# Substitutions in a minibinder against a NIPSNAP domain-containing protein

Our target was a NIPSNAP domain-containing protein from Actinomycetes.

Target sequence: MLAELRTYTLTADGREPMLRQFEEVSRPIFADIGIVVHGPWLRSLKKGEVFVYVAEFDSPDDRDAKWAAFREHPDWVQAQAREAASGSPGPIAAMETVELSR

Starting minibinder: QRLRRVRWSRRARRLYRRILRRIRAGEARSGSEVQQLVLQVVREDAREAKEEAARRFEGEELAEALAEIAEEVEQMAIVLLELLLHYHHHHHQ

Predicted starting complex, target first:
Amino acid sequence: MLAELRTYTLTADGREPMLRQFEEVSRPIFADIGIVVHGPWLRSLKKGEVFVYVAEFDSPDDRDAKWAAFREHPDWVQAQAREAASGSPGPIAAMETVELSR
Amino acid sequence: QRLRRVRWSRRARRLYRRILRRIRAGEARSGSEVQQLVLQVVREDAREAKEEAARRFEGEELAEALAEIAEEVEQMAIVLLELLLHYHHHHHQ
């Protein structure tokens, strides 16, 4: 088993858009693909608010396959393309992924 | 329709090369980072196109131009995501 700690530093107005995207788009896709997710959590840091969740996988190959499926998922691609086409700033200022294993 | 696809492809090709250059320079290493880089570049392109349209058009003409830009950019984003995530898969293994 392996996990990824996913940390997203949000823009100043990014809290609500990020929560909406996660709840309305990401979570249904996680369920469809079978990505086990814990969270999300919000944390206040000196640099700004961060959005955190943990994803679990059976192996590195399972992780790579499931993230590829997620990124290519039609609902994800459409939501991200539409948001980008708005031209407005997105909710994410920076991202960091840390692999956790036992 | 054919002429539109050529124009769209030229713009998409330009953005594709710019993003690819940045990936090769190490600015995005994971698939998630590649996807975010694509979306960032596309968002900036959309914003610039809409600002230019606002300088050229008003009223109904502006509304029509903005709708066209949004549709074109959305389709471009879908293609760029497909191509650059495919590239990443083949060259990051």
């Amino acid at each position: 088993m392996l996990a990824e700690l996913r940390t997203y530093t949000l823009t100043a107005d990014g809290r609500e858009p990020m929560l909406r995207q996660f709840e309305e788009v990401s979570r249904p896709i996680f369920a469809d693909i079978g990505i086990v997710v814990h969270g999300p959590w919000l944390r206040s840091l000196k640099k700004g608010e961060v959005f955190v969740y943990v994803a679990e996988f059976d192996s590195p190959d399972d992780r790579d396959a499931k993230w590829a499926a997620f990124r290519e998922h039609p609902d994800w691609v459409q939501a991200q393309a539409r948001e980008a086409a708005s031209g407005s700033p997105g909710p994410i200022a920076a991202m960091e992924t840390v692999e956790l294993s036992r | 329709q054919r002429l539109r696809r050529v124009r769209w492809s030229r713009r998409a090709r330009r953005l594709y090369r710019r993003i690819l250059r940045r990936i090769r320079a190490g600015e995005a290493r994971s698939g998630s980072e590649v996807q975010q880089l694509v979306l960032q570049v596309v968002r900036e392109d959309a914003r610039e196109a809409k600002e230019e349209a606002a300088r050229r058009f008003e009223g109904e003409e502006l509304a029509e131009a903005l709708a066209e830009i949004a549709e074109e950019v959305e389709q471009m984003a879908i293609v760029l995501l497909e191509l650059l995530l495919h590239y990443h898969h083949h060259h990051h293994q």

All the structures and binding outcomes that follow were computed, and none was measured.

## S32M and E33Y

The first mutant carried S32M and E33Y in the binder's second helix, and it scored below the starting design. Ser32 had only grazed the target's Arg6 and Arg71. Met32 settled against target Met95, which Tyr33 just reached, while the binder's Gln35 stopped packing against Arg71. The new hydrophobic contact apparently did not repay that loss, and the start remained the running best.

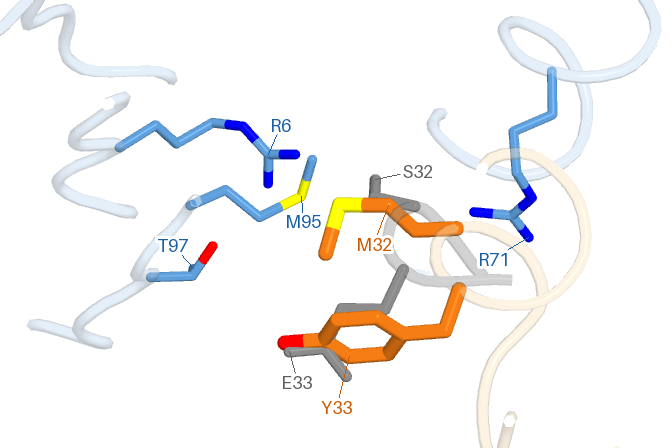
S32M and E33Y near target Arg6, Arg71 and Met95, with old side chains gray, new ones orange and target residues blue. Dashes in these pictures mark polar contacts in a single prediction; the text follows the consensus of the predictions, so the two can differ.

## A70S

A70S, in the third helix, came out ahead in the prediction and became the running best. Serine added a hydroxyl at the rim of the interface, but like alanine it only brushed the target's Ala85. The contacts did not explain the gain.

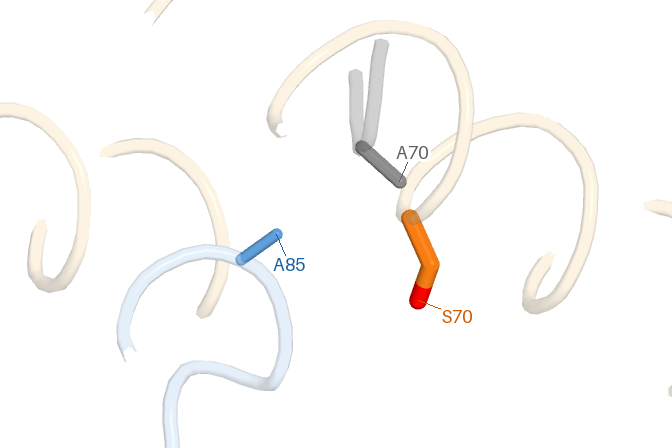
A70S beside target Ala85.

## G31A and A46W

With G31A and A46W in the second helix, the modelled interaction got far weaker. Gly31 had grazed target Arg71, and Ala46 had rested on target Ala85; the mutant could not be placed reliably. Tryptophan may have been too large for a spot where two helices met closely, though the loss of glycine could also have mattered.

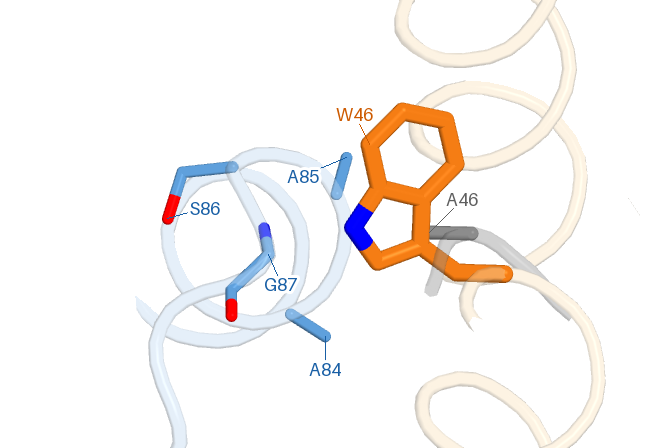
A46W with target Ala84, Ala85, Ser86 and Gly87.

## R43L and R47V

Next came R43L and R47V, on the same helix, and the mutant scored far below the running best. Arg43 had formed a salt bridge with target Glu83 and a hydrogen bond to the backbone of target Ser88. Leucine could do neither, although it lay against the target's loop from Gly87 to Pro89. Val47 scarcely reached Gly87, where Arg47 had packed, and the binder shifted. This stretch seemed to need more than hydrocarbon contact.

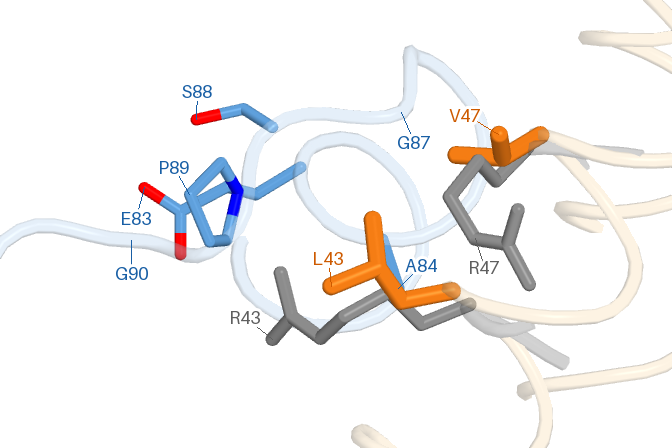
R43L and R47V near target Glu83, Gly87, Ser88 and Pro89.

## L39I and A46V

The second-helix pair L39I and A46V was far inferior by the score. Leu39 had leaned on target Gln80 and Ala46 on target Ala85, but now no dependable arrangement emerged. Both new residues branch right beside the backbone, which suits a helix less well and might have crowded the target.

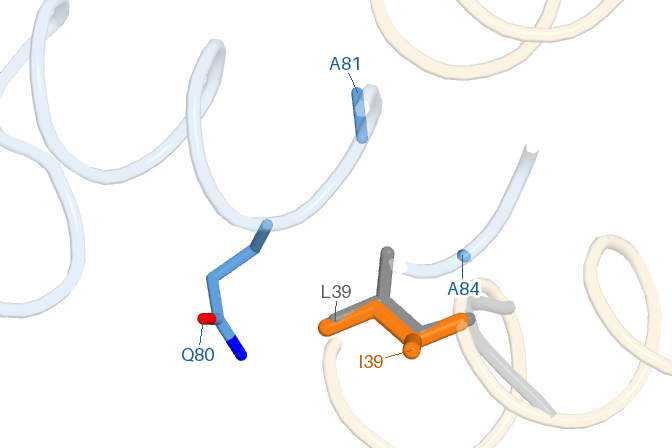
L39I, laid onto the earlier design's pose, with target Gln80, Ala81 and Ala84.

## L39K, V42F, R43N and E74S

A broader mutant combined L39K, V42F and R43N in the second helix with E74S in the third, and came out behind in the prediction. The binder sat differently, with none of the new side chains in steady contact. Gone were the salt bridges from Arg43 to target Glu83 and from Glu74 to target Arg82. Those may have helped orient the binder, but no single substitution could be blamed.

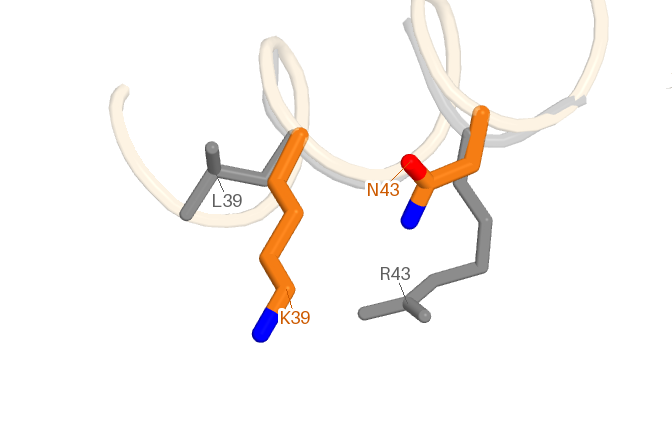
R43N and L39K, with the old binder laid onto the new pose.

## S32D and L39K

S32D and L39K together scored far above the running best. Where Ser32 had hardly met the target, Asp32 formed salt bridges with its Arg6 and Arg71 and packed against its Met95. Lys39 kept leucine's contact with target Gln80, added a hydrogen bond to it, reached target Ala84 and paired with target Glu83, which the binder's Arg43 gave up.

Each substitution thus put a charge beside its opposite, a plausible source of the gain, although their shares could not be separated. Both joined A70S in the running best.

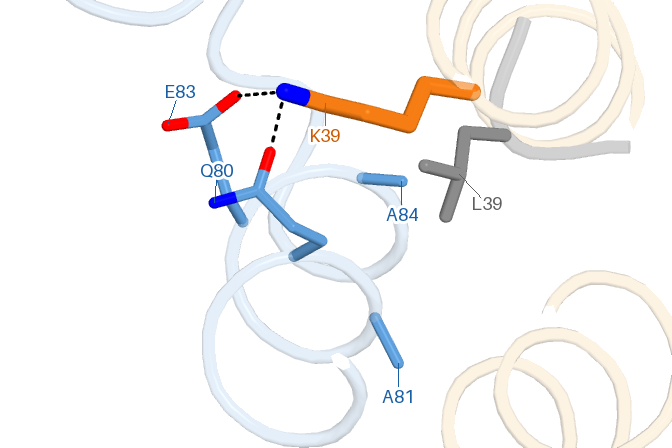
L39K with target Gln80, Glu83 and Ala84.

## D32S and L85I

The reversal D32S, accompanied by L85I in the third helix, made the modelled interaction much weaker. Ile85 still lay against target Arg71, as leucine had, but Ser32 lost the salt bridges to target Arg6 and Arg71. That pointed to the missing negative charge as the likelier cause, without ruling out a cost from isoleucine.

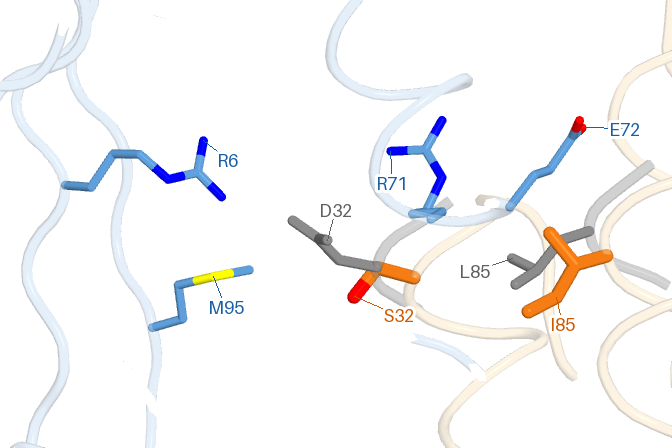
D32S and L85I near target Arg6, Arg71 and Met95.

## G31P

On its own, G31P was inferior to the running best by the score. The proline ring packed against target Arg71, which glycine had only skimmed, and the binder's Lys50 gained a hydrogen bond to the backbone of target Ser86. However, binder residues Asp32, Leu85 and His89 lost their packing against target Met95, Arg71 and Ala68, respectively. The losses may have outweighed the gains.

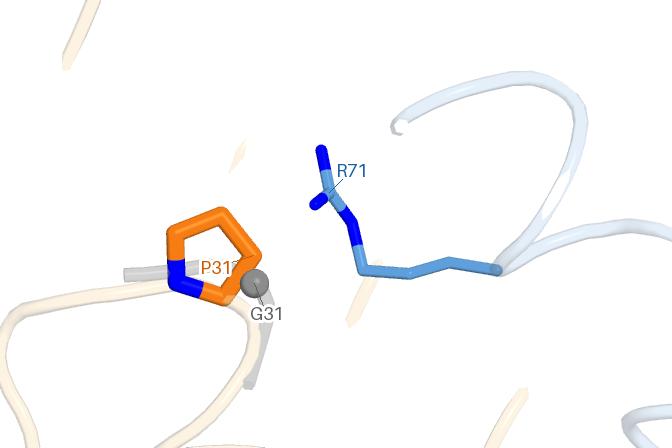
G31P beside target Arg71.

## A77I and L81I

In the third helix, A77I and L81I came out far behind in the prediction. Ala77 had sat against target Ala81, and the binder's Leu81 had covered target Val77, Gln80 and Ala81. The mutant's placement was uncertain. Extra bulk at one position and altered branching at the other could have spoiled a close fit between helices.

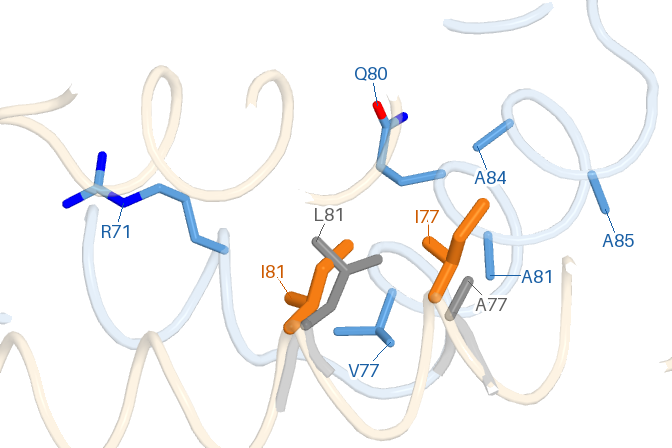
A77I and L81I, laid onto the earlier design's pose, near target Val77, Gln80 and Ala81.

## E74D and L81V

E74D and L81V each shortened a third-helix side chain, and the mutant scored far below the running best. Again there was no trustworthy complex to inspect. Aspartate kept the charge that had paired Glu74 with target Arg82 but had less reach, and valine probably covered less of the target helix than Leu81. Either could have contributed.

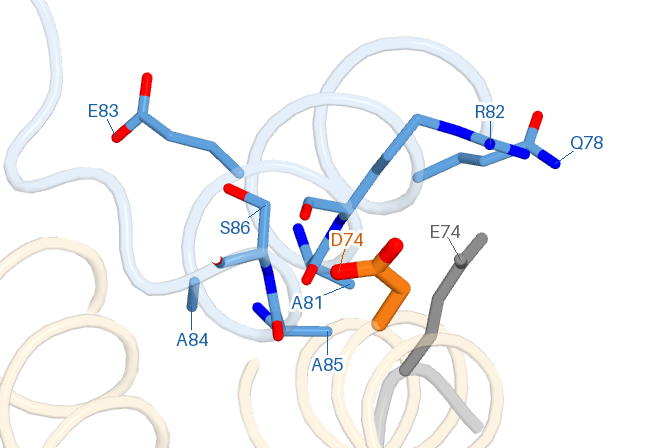
E74D, laid onto the earlier design's pose, near target Ala81, Arg82 and Ala85.

## K39H

The modelled interaction got weaker with K39H. Histidine still packed against target Gln80 and Ala84, but it lost lysine's hydrogen bond to Gln80 and offered target Glu83 a hydrogen bond in place of a salt bridge. The binder's Gln35 and Leu81 also came away from Gln80. Despite some new packing elsewhere, a shorter, mostly neutral ring seemed a poorer match here than lysine.

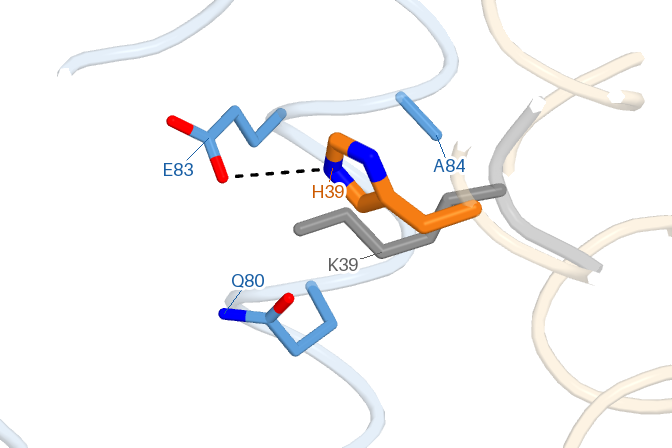
K39H with target Gln80, Glu83 and Ala84.

## G31P, Q36F, K39L and E74A

The next mutant brought together G31P, Q36F, K39L and E74A, and was superior by the score. Gln36, in the second helix, had made no lasting contact, whereas Phe36 lay against the target's hydrophobic Ile92 and Met95. Pro31 met target Arg71. Leu39 kept contact with target Gln80 and gave up the salt bridge to target Glu83, which the binder's Arg43 resumed. Ala74 still touched target Ala81 but lost the pairing with target Arg82.

Since proline alone had come out behind, the new aromatic contact was an attractive explanation, though no mutant isolated it. The whole set was carried forward, alongside Asp32 and Ser70.

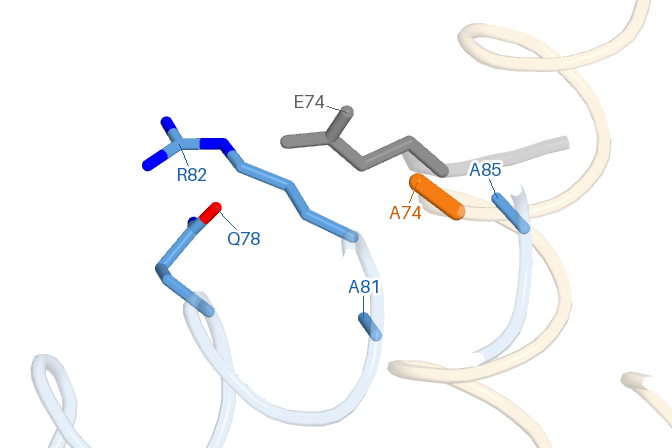
E74A with target Ala81, Arg82 and Ala85.

## R47E and K50A

Against this new running best, R47E and K50A fell far behind in the prediction. Lys50 had reached from the second helix to hydrogen-bond with the backbone of target Ala85 and Ser86; alanine made no stable contact. Glu47 only grazed target Gly87, where arginine had packed, and the binder moved. The target helix ended here, and the exposed carbonyls at such an end probably favored positive side chains.

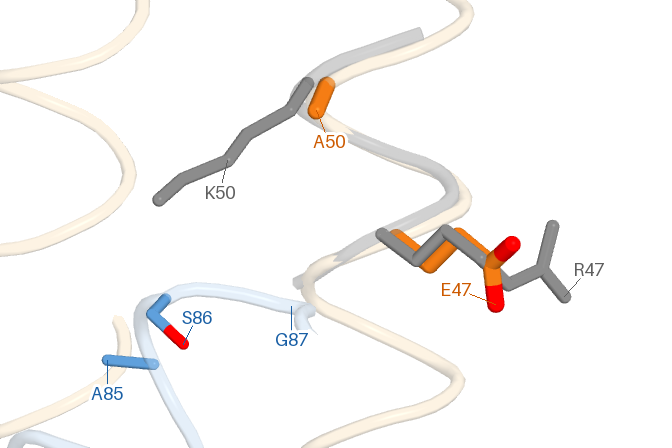
R47E and K50A near target Ala85, Ser86 and Gly87.

## R43A

The single substitution R43A scored far below the running best. Alanine still touched target Ala84 and the neighboring loop, but the salt bridge to target Glu83 and the hydrogen bond to target Ser88 disappeared. So did hydrogen bonds from the binder's Gln35 and Lys50 to target Trp76 and Ser86, respectively. Here the cost belonged to one position, and the surviving packing suggested that arginine's charged tip was what mattered.

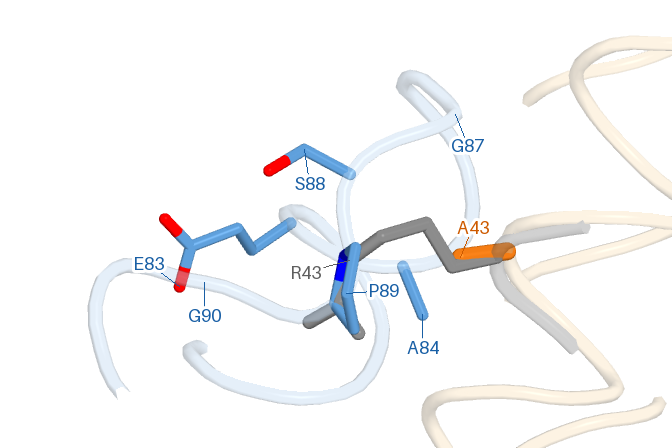
R43A with target Glu83, Ala84, Ser88 and Pro89.

## S9T and V73Y

With S9T in the first helix and V73Y in the third, the modelled interaction got stronger, and both entered the running best. Position 9 had no steady contact before or after. Tyr73 rested on target Ala85, as valine had, and the binder's Leu39 gained contact with target Ala84. The broad ring may have covered Ala85 better, although an indirect effect of threonine remained possible.

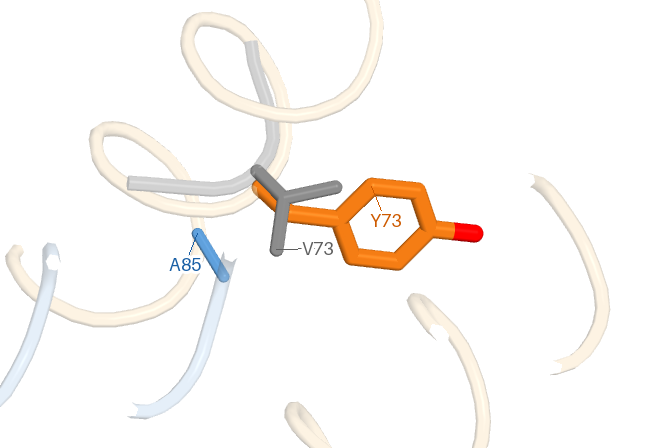
V73Y beside target Ala85.

## Q35R and F36V

Q35R and F36V proved far inferior by the score. Gln35 had hydrogen-bonded to target Trp76; arginine lost that bond and brought a positive charge close to target Arg71. Val36 no longer reached target Ile92 and Met95, and the binder's Asp32 lost its salt bridge to target Arg6. Repulsion and lost hydrophobic contact were both plausible costs.

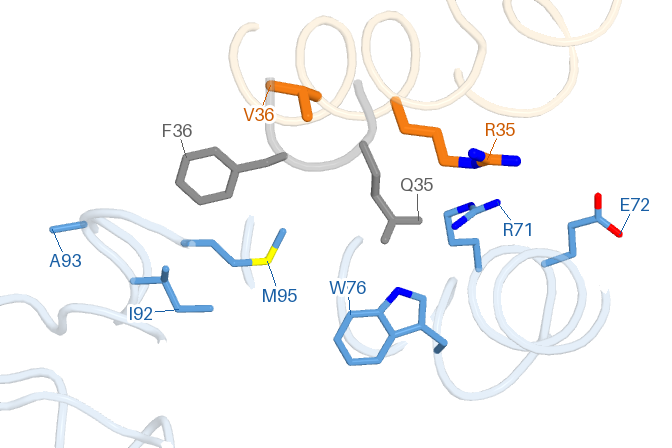
Q35R and F36V near target Arg71, Trp76, Ile92 and Met95.

## Y73L

Y73L came out behind the running best in the prediction. Both side chains packed against target Ala85, so the contacts offered no clear reason. Because Thr9 stayed in place, however, the comparison did isolate a predicted preference for tyrosine over leucine.

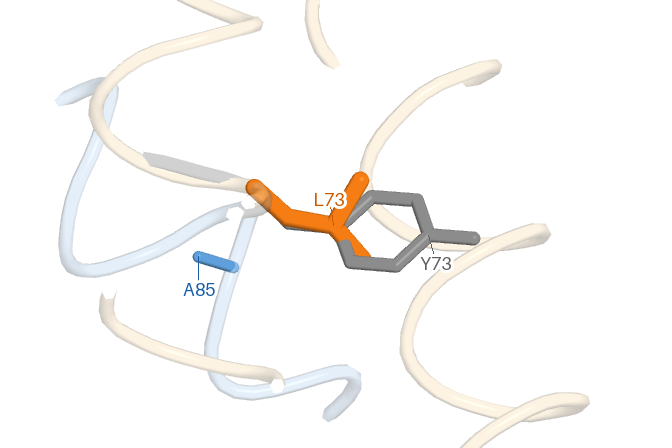
Y73L beside target Ala85.

## L39Y and A46I

L39Y and A46I left the modelled interaction much weaker. Tyr39 kept contact with target Gln80 but lost target Ala84, while Ile46 still met target Ala85. Nearby, the binder's Arg43 stopped packing against target Gly87 and Ser88, and its Lys50 against target Ser86. The larger side chains may have held the second helix away from the target's loop.

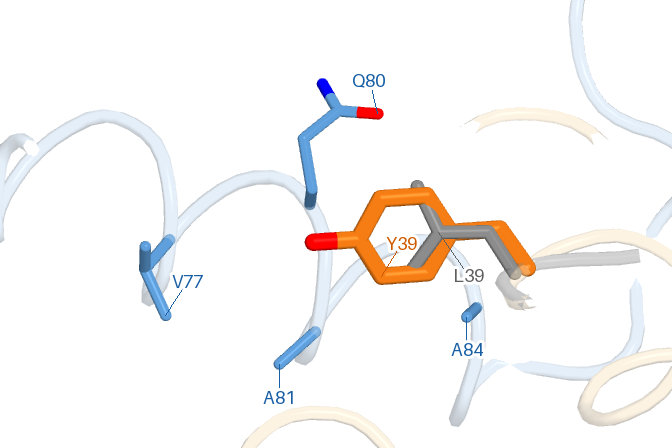
L39Y with target Val77, Gln80, Ala81 and Ala84.

## The final design: S9T, G31P, S32D, Q36F, A70S, V73Y and E74A

The best design overall was the one reached with S9T and V73Y. It scored far above the start, and its interface was predicted with confidence.

Final sequence: QRLRRVRWTRRARRLYRRILRRIRAGEARSPDEVQFLVLQVVREDAREAKEEAARRFEGEELAEALAEISEEYAQMAIVLLELLLHYHHHHHQ

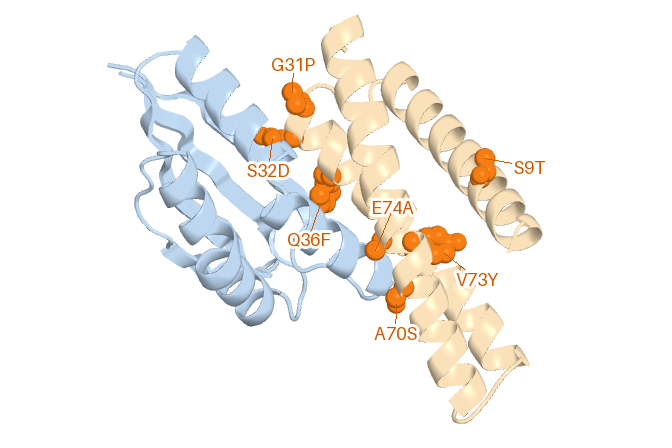
The whole final complex, with the target pale blue, the binder pale orange and side chains that differ from the start as orange spheres.

So what did this target want from a binder? The predictions favored a second helix that changed chemistry along its length. At one end, acidic Asp32 faced target Arg6 and Arg71, neutral Gln35 hydrogen-bonded to target Trp76, and aromatic Phe36 covered target Ile92 and Met95. In the middle, leucine or lysine at position 39 lay against target Gln80. Farther on, long positive side chains at 43, 47 and 50 met the end of the target helix and its loop. The clearest evidence was for Arg43, which engaged target Glu83 and Ser88.

Against the target's Ala81 and Ala85, the predictions favored small alanines at binder positions 46 and 77, with tyrosine at 73 and leucine kept at 81. The salt bridge from binder position 74 was dispensable in at least one combination.

The changes to avoid, by these predictions, were removing the charges at binder positions 32, 43, 47 or 50, putting a positive charge at 35, shrinking 36, enlarging 46 or 77, placing a ring at 39, and using isoleucine or valine at 81. Most of those warnings came from substitutions made together, so they were firmer for the combinations than for any one residue.